Scientist: This site on an ODP domain-containing protein from Nitrososphaeria is mostly helical and rich in charges of both signs, so a binder has to compete with water for it.

The target sequence is: MSTGRRKFKFIMTPHVHHWDSMMIFEETTKSLFTSDLFIQPGDNKPVSSDDLSESMVKLYQAVGIFASEQPVRQTVQRLARLKPEMVYPMHGSCFDSSMFPKYEDALMKNQFAFTNMLLGQKLEVS

The starting nanobody is: QVQLVESGGGLVQAEGSLRLSCLVSGDISDDAIMGWYRQAPGKQREFVARIDDEDKTIYADSVRGRFTISKDNSKKTLYLQMGSLQPEDTAVYYCRLLGDYDYWGQGTQVTVSS

Modelled complex:
Amino acid sequence: MSTGRRKFKFIMTPHVHHWDSMMIFEETTKSLFTSDLFIQPGDNKPVSSDDLSESMVKLYQAVGIFASEQPVRQTVQRLARLKPEMVYPMHGSCFDSSMFPKYEDALMKNQFAFTNMLLGQKLEVS
Amino acid sequence: QVQLVESGGGLVQAEGSLRLSCLVSGDISDDAIMGWYRQAPGKQREFVARIDDEDKTIYADSVRGRFTISKDNSKKTLYLQMGSLQPEDTAVYYCRLLGDYDYWGQGTQVTVSS
């Protein structure tokens, strides 16, 4: 029995935020390691049931690391179909499957990529 | 090609109930995720509930305990049973199917009068 062997799926995520970016999905625990996706500001708890999706979007709007929403939105939809039980962003709180739809919806409905913000309206920070 | 048609919306008194239906036409992938979203006048669309291919459900906090999502695979129909309705639940309710593509219905109006 090989219960100590974990299966990892490497997920290519071009332009989220680098052209050669990727994420890791661990299939036994359904743990998703999302790098710069789903990050939020501050020193929050390691795992949180608080809805930090607005903070996440505001961070992306302020920092401008994504050139376009479309690759991010397509990636989030692919990740949803993996049915992750836990999500581990590079920074901020980790969250479970019950919170995933809130973070997904925030990315699907808000403008946060600097290309779309520049074309659609002036950035509020400047 | 997939098409989604919502029905069952209408006008209902506060504390009342409604059952929304979403008929799916076309092929549904084995790992498809289905859900309900809503958009109230002057507000952004928000998540309501979803159900996956293993029948695991997730609800927005605002509807937990009052709404129940379910599906009937033999009828290719997604349901939302809405109970204890309040005026704040007034919105257009949209069916969503996330498979190989992201499909949305045209919506059905739910109006809850005080």
């Amino acid at each position: 029995m090989s219960t100590g062997r974990r299966k990892f799926k490497f997920i290519m995520t071009p332009h989220v935020h680098h052209w050669d970016s990727m994420m890791i999905f661990e299939e036994t625990t359904k743990s998703l390691f999302t790098s710069d996706l789903f990050i939020q500001p501050g020193d929050n708890k390691p795992v949180s049931s608080d809805d930090l999706s607005e903070s996440m979007v505001k961070l992306y709007q302020a920092v401008g690391i994504f050139a376009s929403e479309q690759p991010v939105r397509q990636t989030v939809q692919r990740l949803a179909r993996l049915k992750p039980e836990m999500v581990y962003p590079m920074h901020g709180s980790c969250f479970d499957s019950s919170m995933f739809p809130k973070y997904e919806d925030a990315l699907m409905k808000n403008q946060f990529a600097f290309t779309n913000m520049l074309l659609g309206q002036k950035l509020e920070v400047s | 090609q997939v098409q989604l048609v919502e029905s069952g919306g209408g006008l209902v008194q506060a504390e009342g109930s409604l059952r929304l239906s979403c008929l799916v036409s076309g092929d549904i992938s084995d790992d498809a995720i289905m859900g309900w979203y809503r958009q109230a006048p002057g507000k952004q669309r928000e998540f309501v509930a979803r159900i996956d291919d293993e029948d695991k459900t997730i609800y927005a906090d605002s509807v937990r305990g009052r709404f129940t999502i379910s599906k009937d695979n033999s009828k290719k129909t997604l349901y939302l049973q809405m109970g204890s309705l309040q005026p704040e639940d007034t919105a257009v309710y949209y069916c969503r199917l996330l498979g190989d593509y992201d499909y949305w219905g045209q919506g059905t109006q739910v109006t809850v009068s005080s």

Colleague: Every structure here is modelled, and every verdict on binding is a prediction drawn from it, not a measurement. Numbering runs sequentially along each chain and follows no antibody scheme. Each edit is made to the nanobody, on the best design so far, the template.

Scientist: Ile58 in CDR2 rests against the target's Ser97, Ser98 and Pro101. Does the I58A mutant outperform the template?

Colleague: No, it is predicted to underperform badly, and no reliable bound arrangement emerges. Alanine is probably too short to cover that patch.

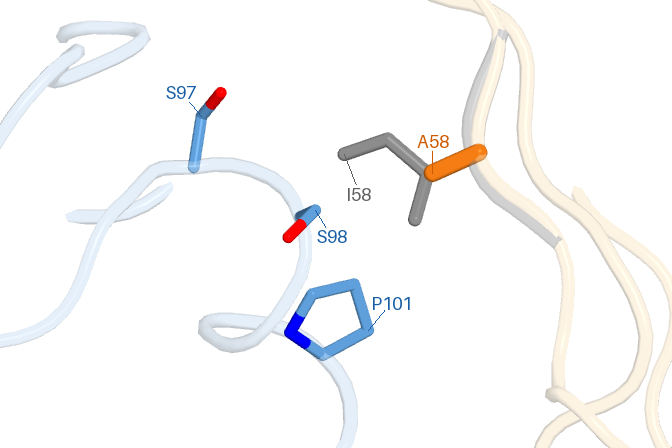
I58A is overlaid on the earlier pose, with the old side chain gray, the new one orange, and target residues Ser97, Ser98 and Pro101 blue. Throughout, dashed lines are the polar contacts of just the one model drawn; the text counts only contacts that most of the models share.

Scientist: Its neighbour Thr57 makes no lasting contact with the target. Would T57P be a gain or a loss?

Colleague: A large predicted loss, with no convincing placement of the nanobody. Proline restricts the backbone and removes an amide hydrogen, which may distort the stretch that positions the binder's Lys56 and Ile58.

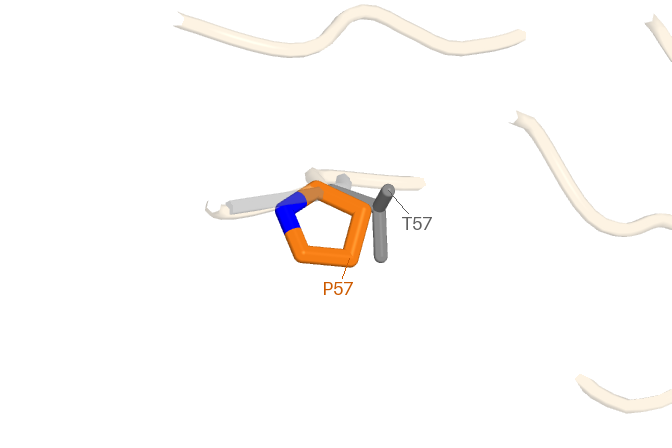
T57P is shown, with no target residue close enough to draw.

Scientist: Asp31 in CDR1 forms a salt bridge with the target's Arg81. Explain what D31N does to binding.

Colleague: It leaves predicted binding about unchanged, so the template stays. Asn31 only grazes Arg81. Elsewhere, the binder's Arg50 gains a salt bridge to target Glu104, while its Tyr37 loses contact with target Asp105. These changes may roughly cancel.

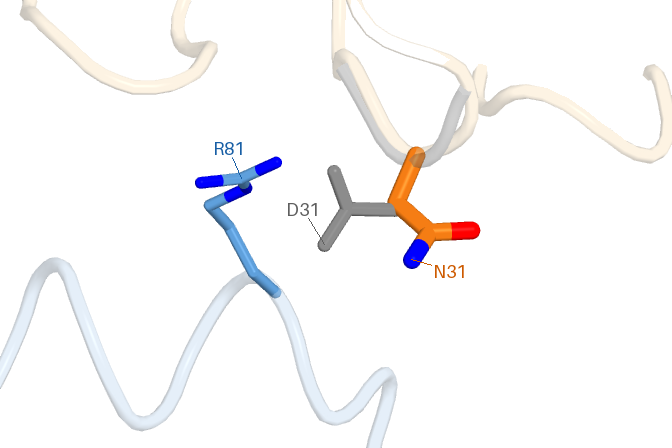
D31N is shown beside the target's Arg81.

Scientist: Lys56 in CDR2 pairs with the target's Glu85. Would K56R hurt the binder's grip?

Colleague: Yes, it is expected to weaken binding greatly, and the complex becomes uncertain. The charge is preserved, so arginine's larger, flatter tip may be the difficulty, though no contacts establish that.

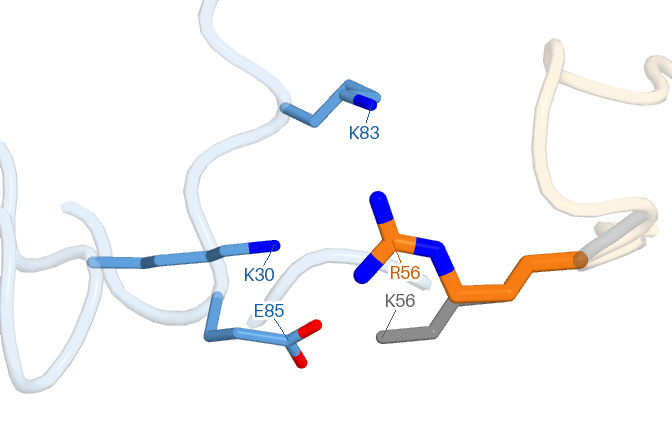
K56R is overlaid on the earlier pose, near the target's Lys30, Lys83 and Glu85.

Scientist: Asp102 in CDR3 lies against the target's Gln77 and hydrogen-bonds to it. Does D102N give the target a stronger partner?

Colleague: No, a far weaker one in the prediction, without a dependable binding geometry. Asparagine has nearly the same shape, which suggests that the charge or the second acceptor oxygen matters.

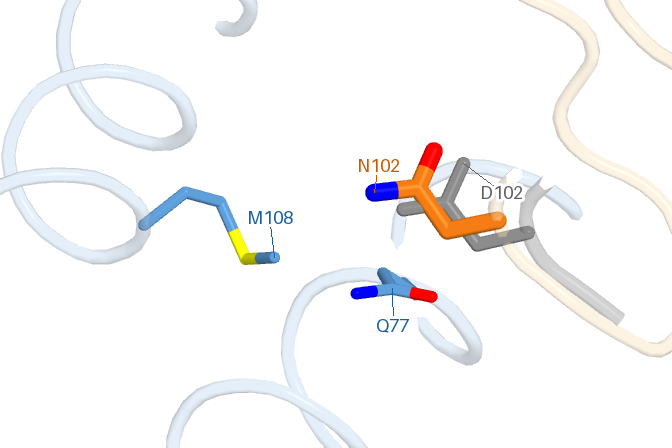
D102N is shown with the target's Gln77 and Met108.

Scientist: Leu98 in CDR3 leans on the target's Gln77 and Arg81. In short, what is the expected effect of L98S?

Colleague: It is expected to enhance binding, and this mutant becomes the template. Ser98 only brushes those two residues. The binder's Ile33 now reaches Arg81, while its Glu54 loses a salt bridge to target Lys30. A small polar side chain may let the neighbouring loops settle better against the helix.

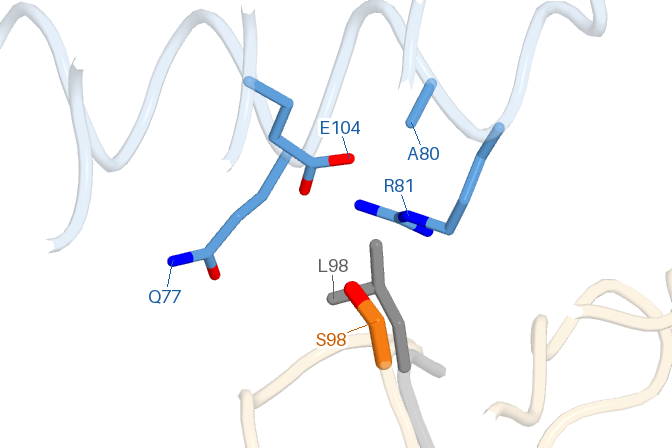
L98S is shown among the target's Gln77, Ala80, Arg81 and Glu104.

Scientist: In this template, Ile58 touches the target's Ser98 and Pro101. Is it correct to say that I58T outperforms it?

Colleague: No, its computed binding is far poorer. Thr58 keeps the contact with target Ser98 but loses Pro101. A shorter side chain bearing a hydroxyl is probably a poor match for that nonpolar ring.

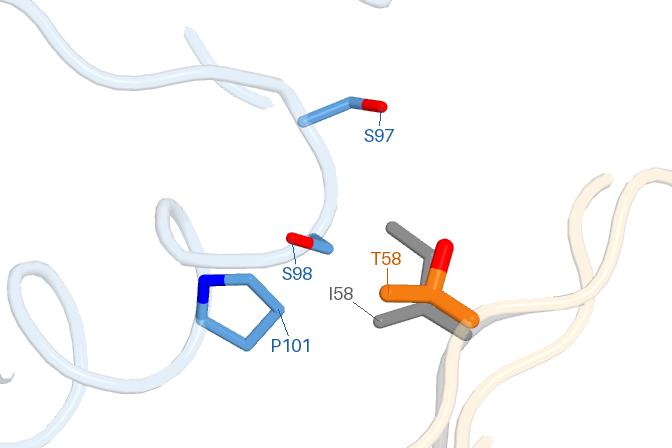
I58T is shown with the target's Ser97, Ser98 and Pro101.

Scientist: Gly99 in CDR3 makes a backbone hydrogen bond to the target's Arg81. Is G99Q a gain or a loss?

Colleague: A heavy predicted loss, leaving no trustworthy view of the contacts. Glutamine's long, neutral side chain may be hard to accommodate while offering little in return.

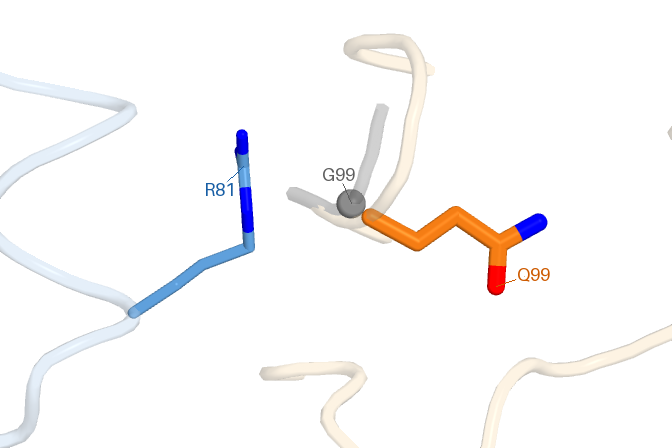
G99Q is shown beside the target's Arg81.

Scientist: Starting from the same glycine and its bond to Arg81, explain what G99D does.

Colleague: It enhances modelled binding and joins L98S in the template. Asp99 keeps the backbone bond, and the binder's Tyr101 gains one to target Gln77. Shorter than glutamine and negatively charged, aspartate may suit the surroundings of Arg81, although it forms no salt bridge there.

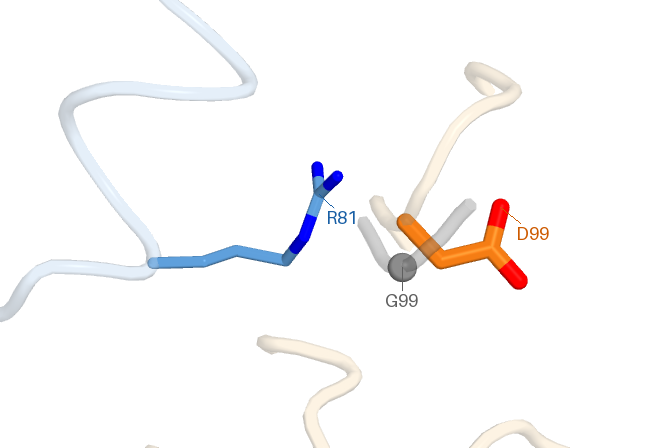
G99D is shown beside the target's Arg81.

Scientist: The binder's Ser98 now hydrogen-bonds to the target's Gln77. Would S98R hurt its grip?

Colleague: Yes, predicted binding falls sharply, and the nanobody finds no clear seat. Arginine probably crowds the space and brings positive charge near target Arg81. With serine also beating leucine, this position seems to prefer something small.

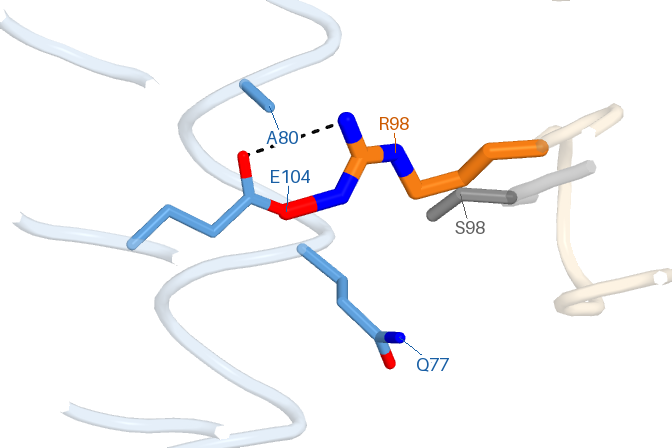
S98R is shown with the target's Gln77, Ala80 and Glu104.

Scientist: Glu54 in CDR2 lies along the target's Lys83 and forms a salt bridge with it. Does E54Y make a stronger partner?

Colleague: No, a weaker one by prediction. Tyr54 still rests on Lys83, but the salt bridge is gone, and contact alone apparently cannot replace the charge attraction.

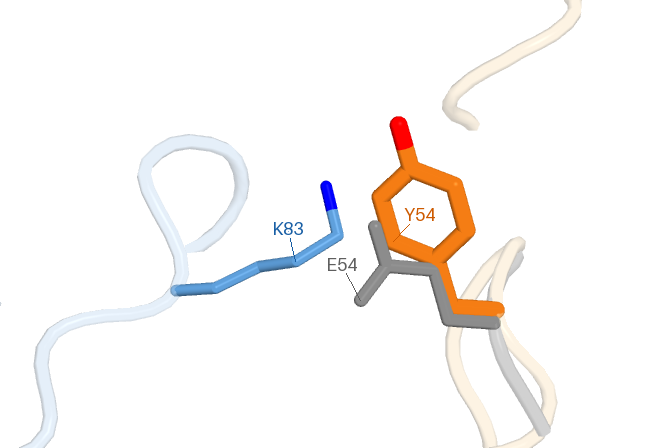
E54Y is shown beside the target's Lys83.

Scientist: Arg50 in CDR2 sits against the target's Pro101. What effect is expected from R50I?

Colleague: It is expected to diminish binding severely, with no well-defined complex. Isoleucine is shorter and branches near the backbone, so it may fail to span the gap.

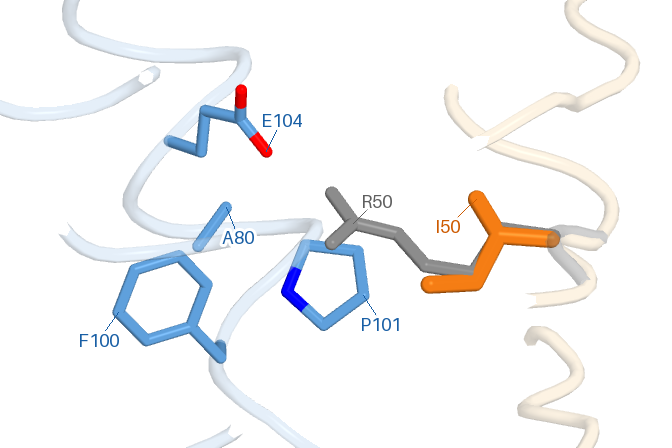
R50I is overlaid on the earlier pose, near the target's Ala80, Phe100, Pro101 and Glu104.

Scientist: The binder's Asp31 now lies against target Arg81 as well as pairing with its charge. Does D31S outperform the template?

Colleague: No, it is predicted to underperform by a wide margin. Ser31 hardly reaches Arg81. Asparagine also gives up the salt bridge without such a penalty, so charge alone does not explain this. Serine's smaller size or the changed template may matter.

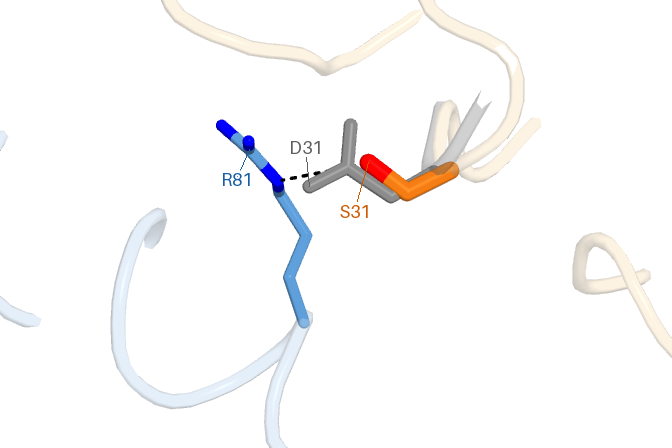
D31S is shown beside the target's Arg81.

Scientist: Back at the binder's Arg50, which touches target Pro101, would R50W be a gain or a loss?

Colleague: A predicted gain, making the template R50W/L98S/G99D. Trp50 contacts the target's Ala80, Phe100, Pro101 and Glu104. Its broad ring probably fills a space that isoleucine cannot, so reach and shape seem to count beyond being nonpolar.

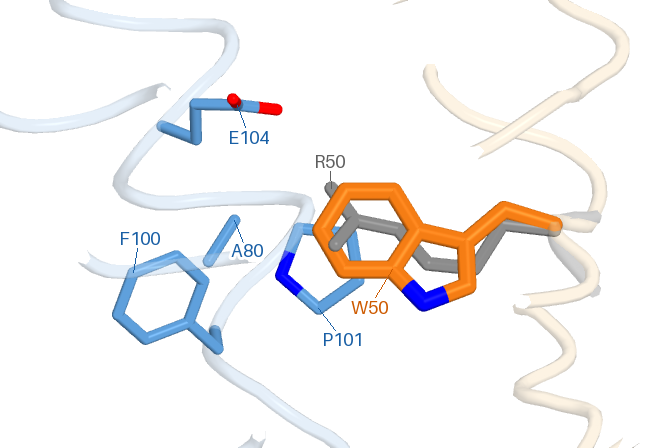
R50W is shown among the target's Ala80, Phe100, Pro101 and Glu104.

Scientist: Ile33 in CDR1 nestles against the target's Ala80 and Arg81. What does I33W do to binding?

Colleague: It greatly impairs computed binding, and the bound arrangement is no longer credible. Isoleucine may already fill this space, leaving no room for an indole ring.

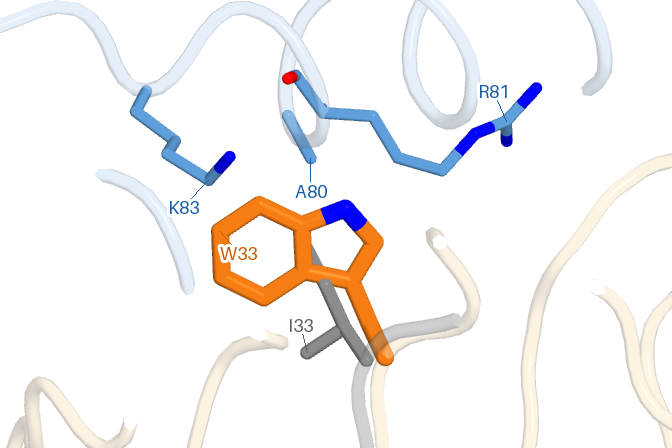
I33W is overlaid on the earlier pose, near the target's Ala80, Arg81 and Lys83.

Scientist: Asp53 in CDR2 forms a salt bridge with the target's Lys83. Would D53Q loosen the binder's hold?

Colleague: Yes, it is predicted to weaken binding. Gln53 has no persistent target contact. The binder's Asp52 picks up a salt bridge to Lys83, but its Glu54 no longer lies snugly against that lysine. The rearranged acidic cluster seems to compensate only partly.

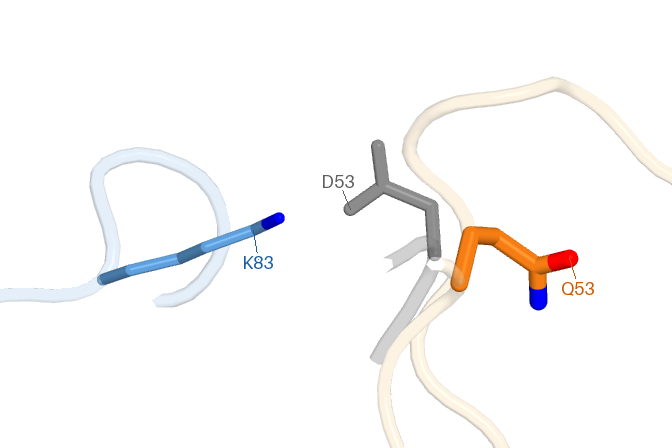
D53Q is shown beside the target's Lys83.

Scientist: The template's Ile58 touches the target's Ser97, Ser98 and Pro101. Does I58V give the target a stronger partner?

Colleague: No, a roughly equivalent one in the prediction, so isoleucine stays. Val58 loses Ser97 but keeps the other two. Valine is close to threonine in shape, which suggests that nonpolar contact with Pro101 is what counts, though those mutants come from different templates.

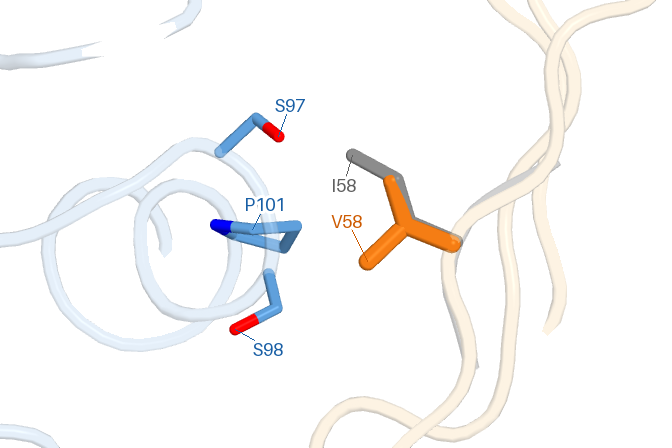
I58V is shown with the target's Ser97, Ser98 and Pro101.

Scientist: Which design is best overall?

Colleague: R50W/L98S/G99D, which has a confidently modelled interface and is predicted to bind far better than the starting nanobody.

Its sequence is: QVQLVESGGGLVQAEGSLRLSCLVSGDISDDAIMGWYRQAPGKQREFVAWIDDEDKTIYADSVRGRFTISKDNSKKTLYLQMGSLQPEDTAVYYCRLSDDYDYWGQGTQVTVSS

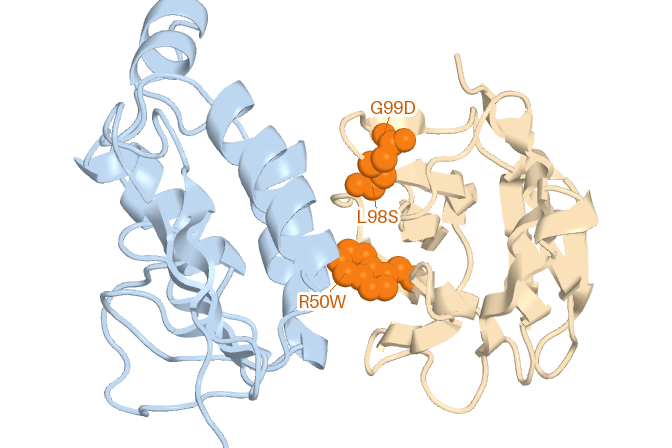
The whole final complex shows the target in pale blue and the binder in pale orange, with the R50W/L98S/G99D side chains as orange spheres.

Scientist: What does this target want from a binder?

Colleague: Around the target's Pro101, the predictions favor nonpolar cover: a broad tryptophan at binder position 50 and isoleucine or valine at 58. Along the target's Gln77, Ala80 and Arg81, they favor isoleucine at 33, a small polar serine at 98 and aspartate at 99, with the binder's Asp31 and Asp102 retained. At target Lys83, they favor acidic side chains at 53 and 54, and at target Glu85, lysine at 56.

The binder's Arg45, Arg96 and Asp100 also form modelled salt bridges with target Asp105, Glu104 and Arg81, respectively, and its Tyr37 and Phe47 add packing, but no mutant tests these.

On the binder, the predictions argue against bulk at 33 or 98, proline at 57, alanine or threonine at 58, isoleucine at 50, serine at 31 and glutamine at 99. Even edits as conservative as K56R and D102N carry a large predicted cost.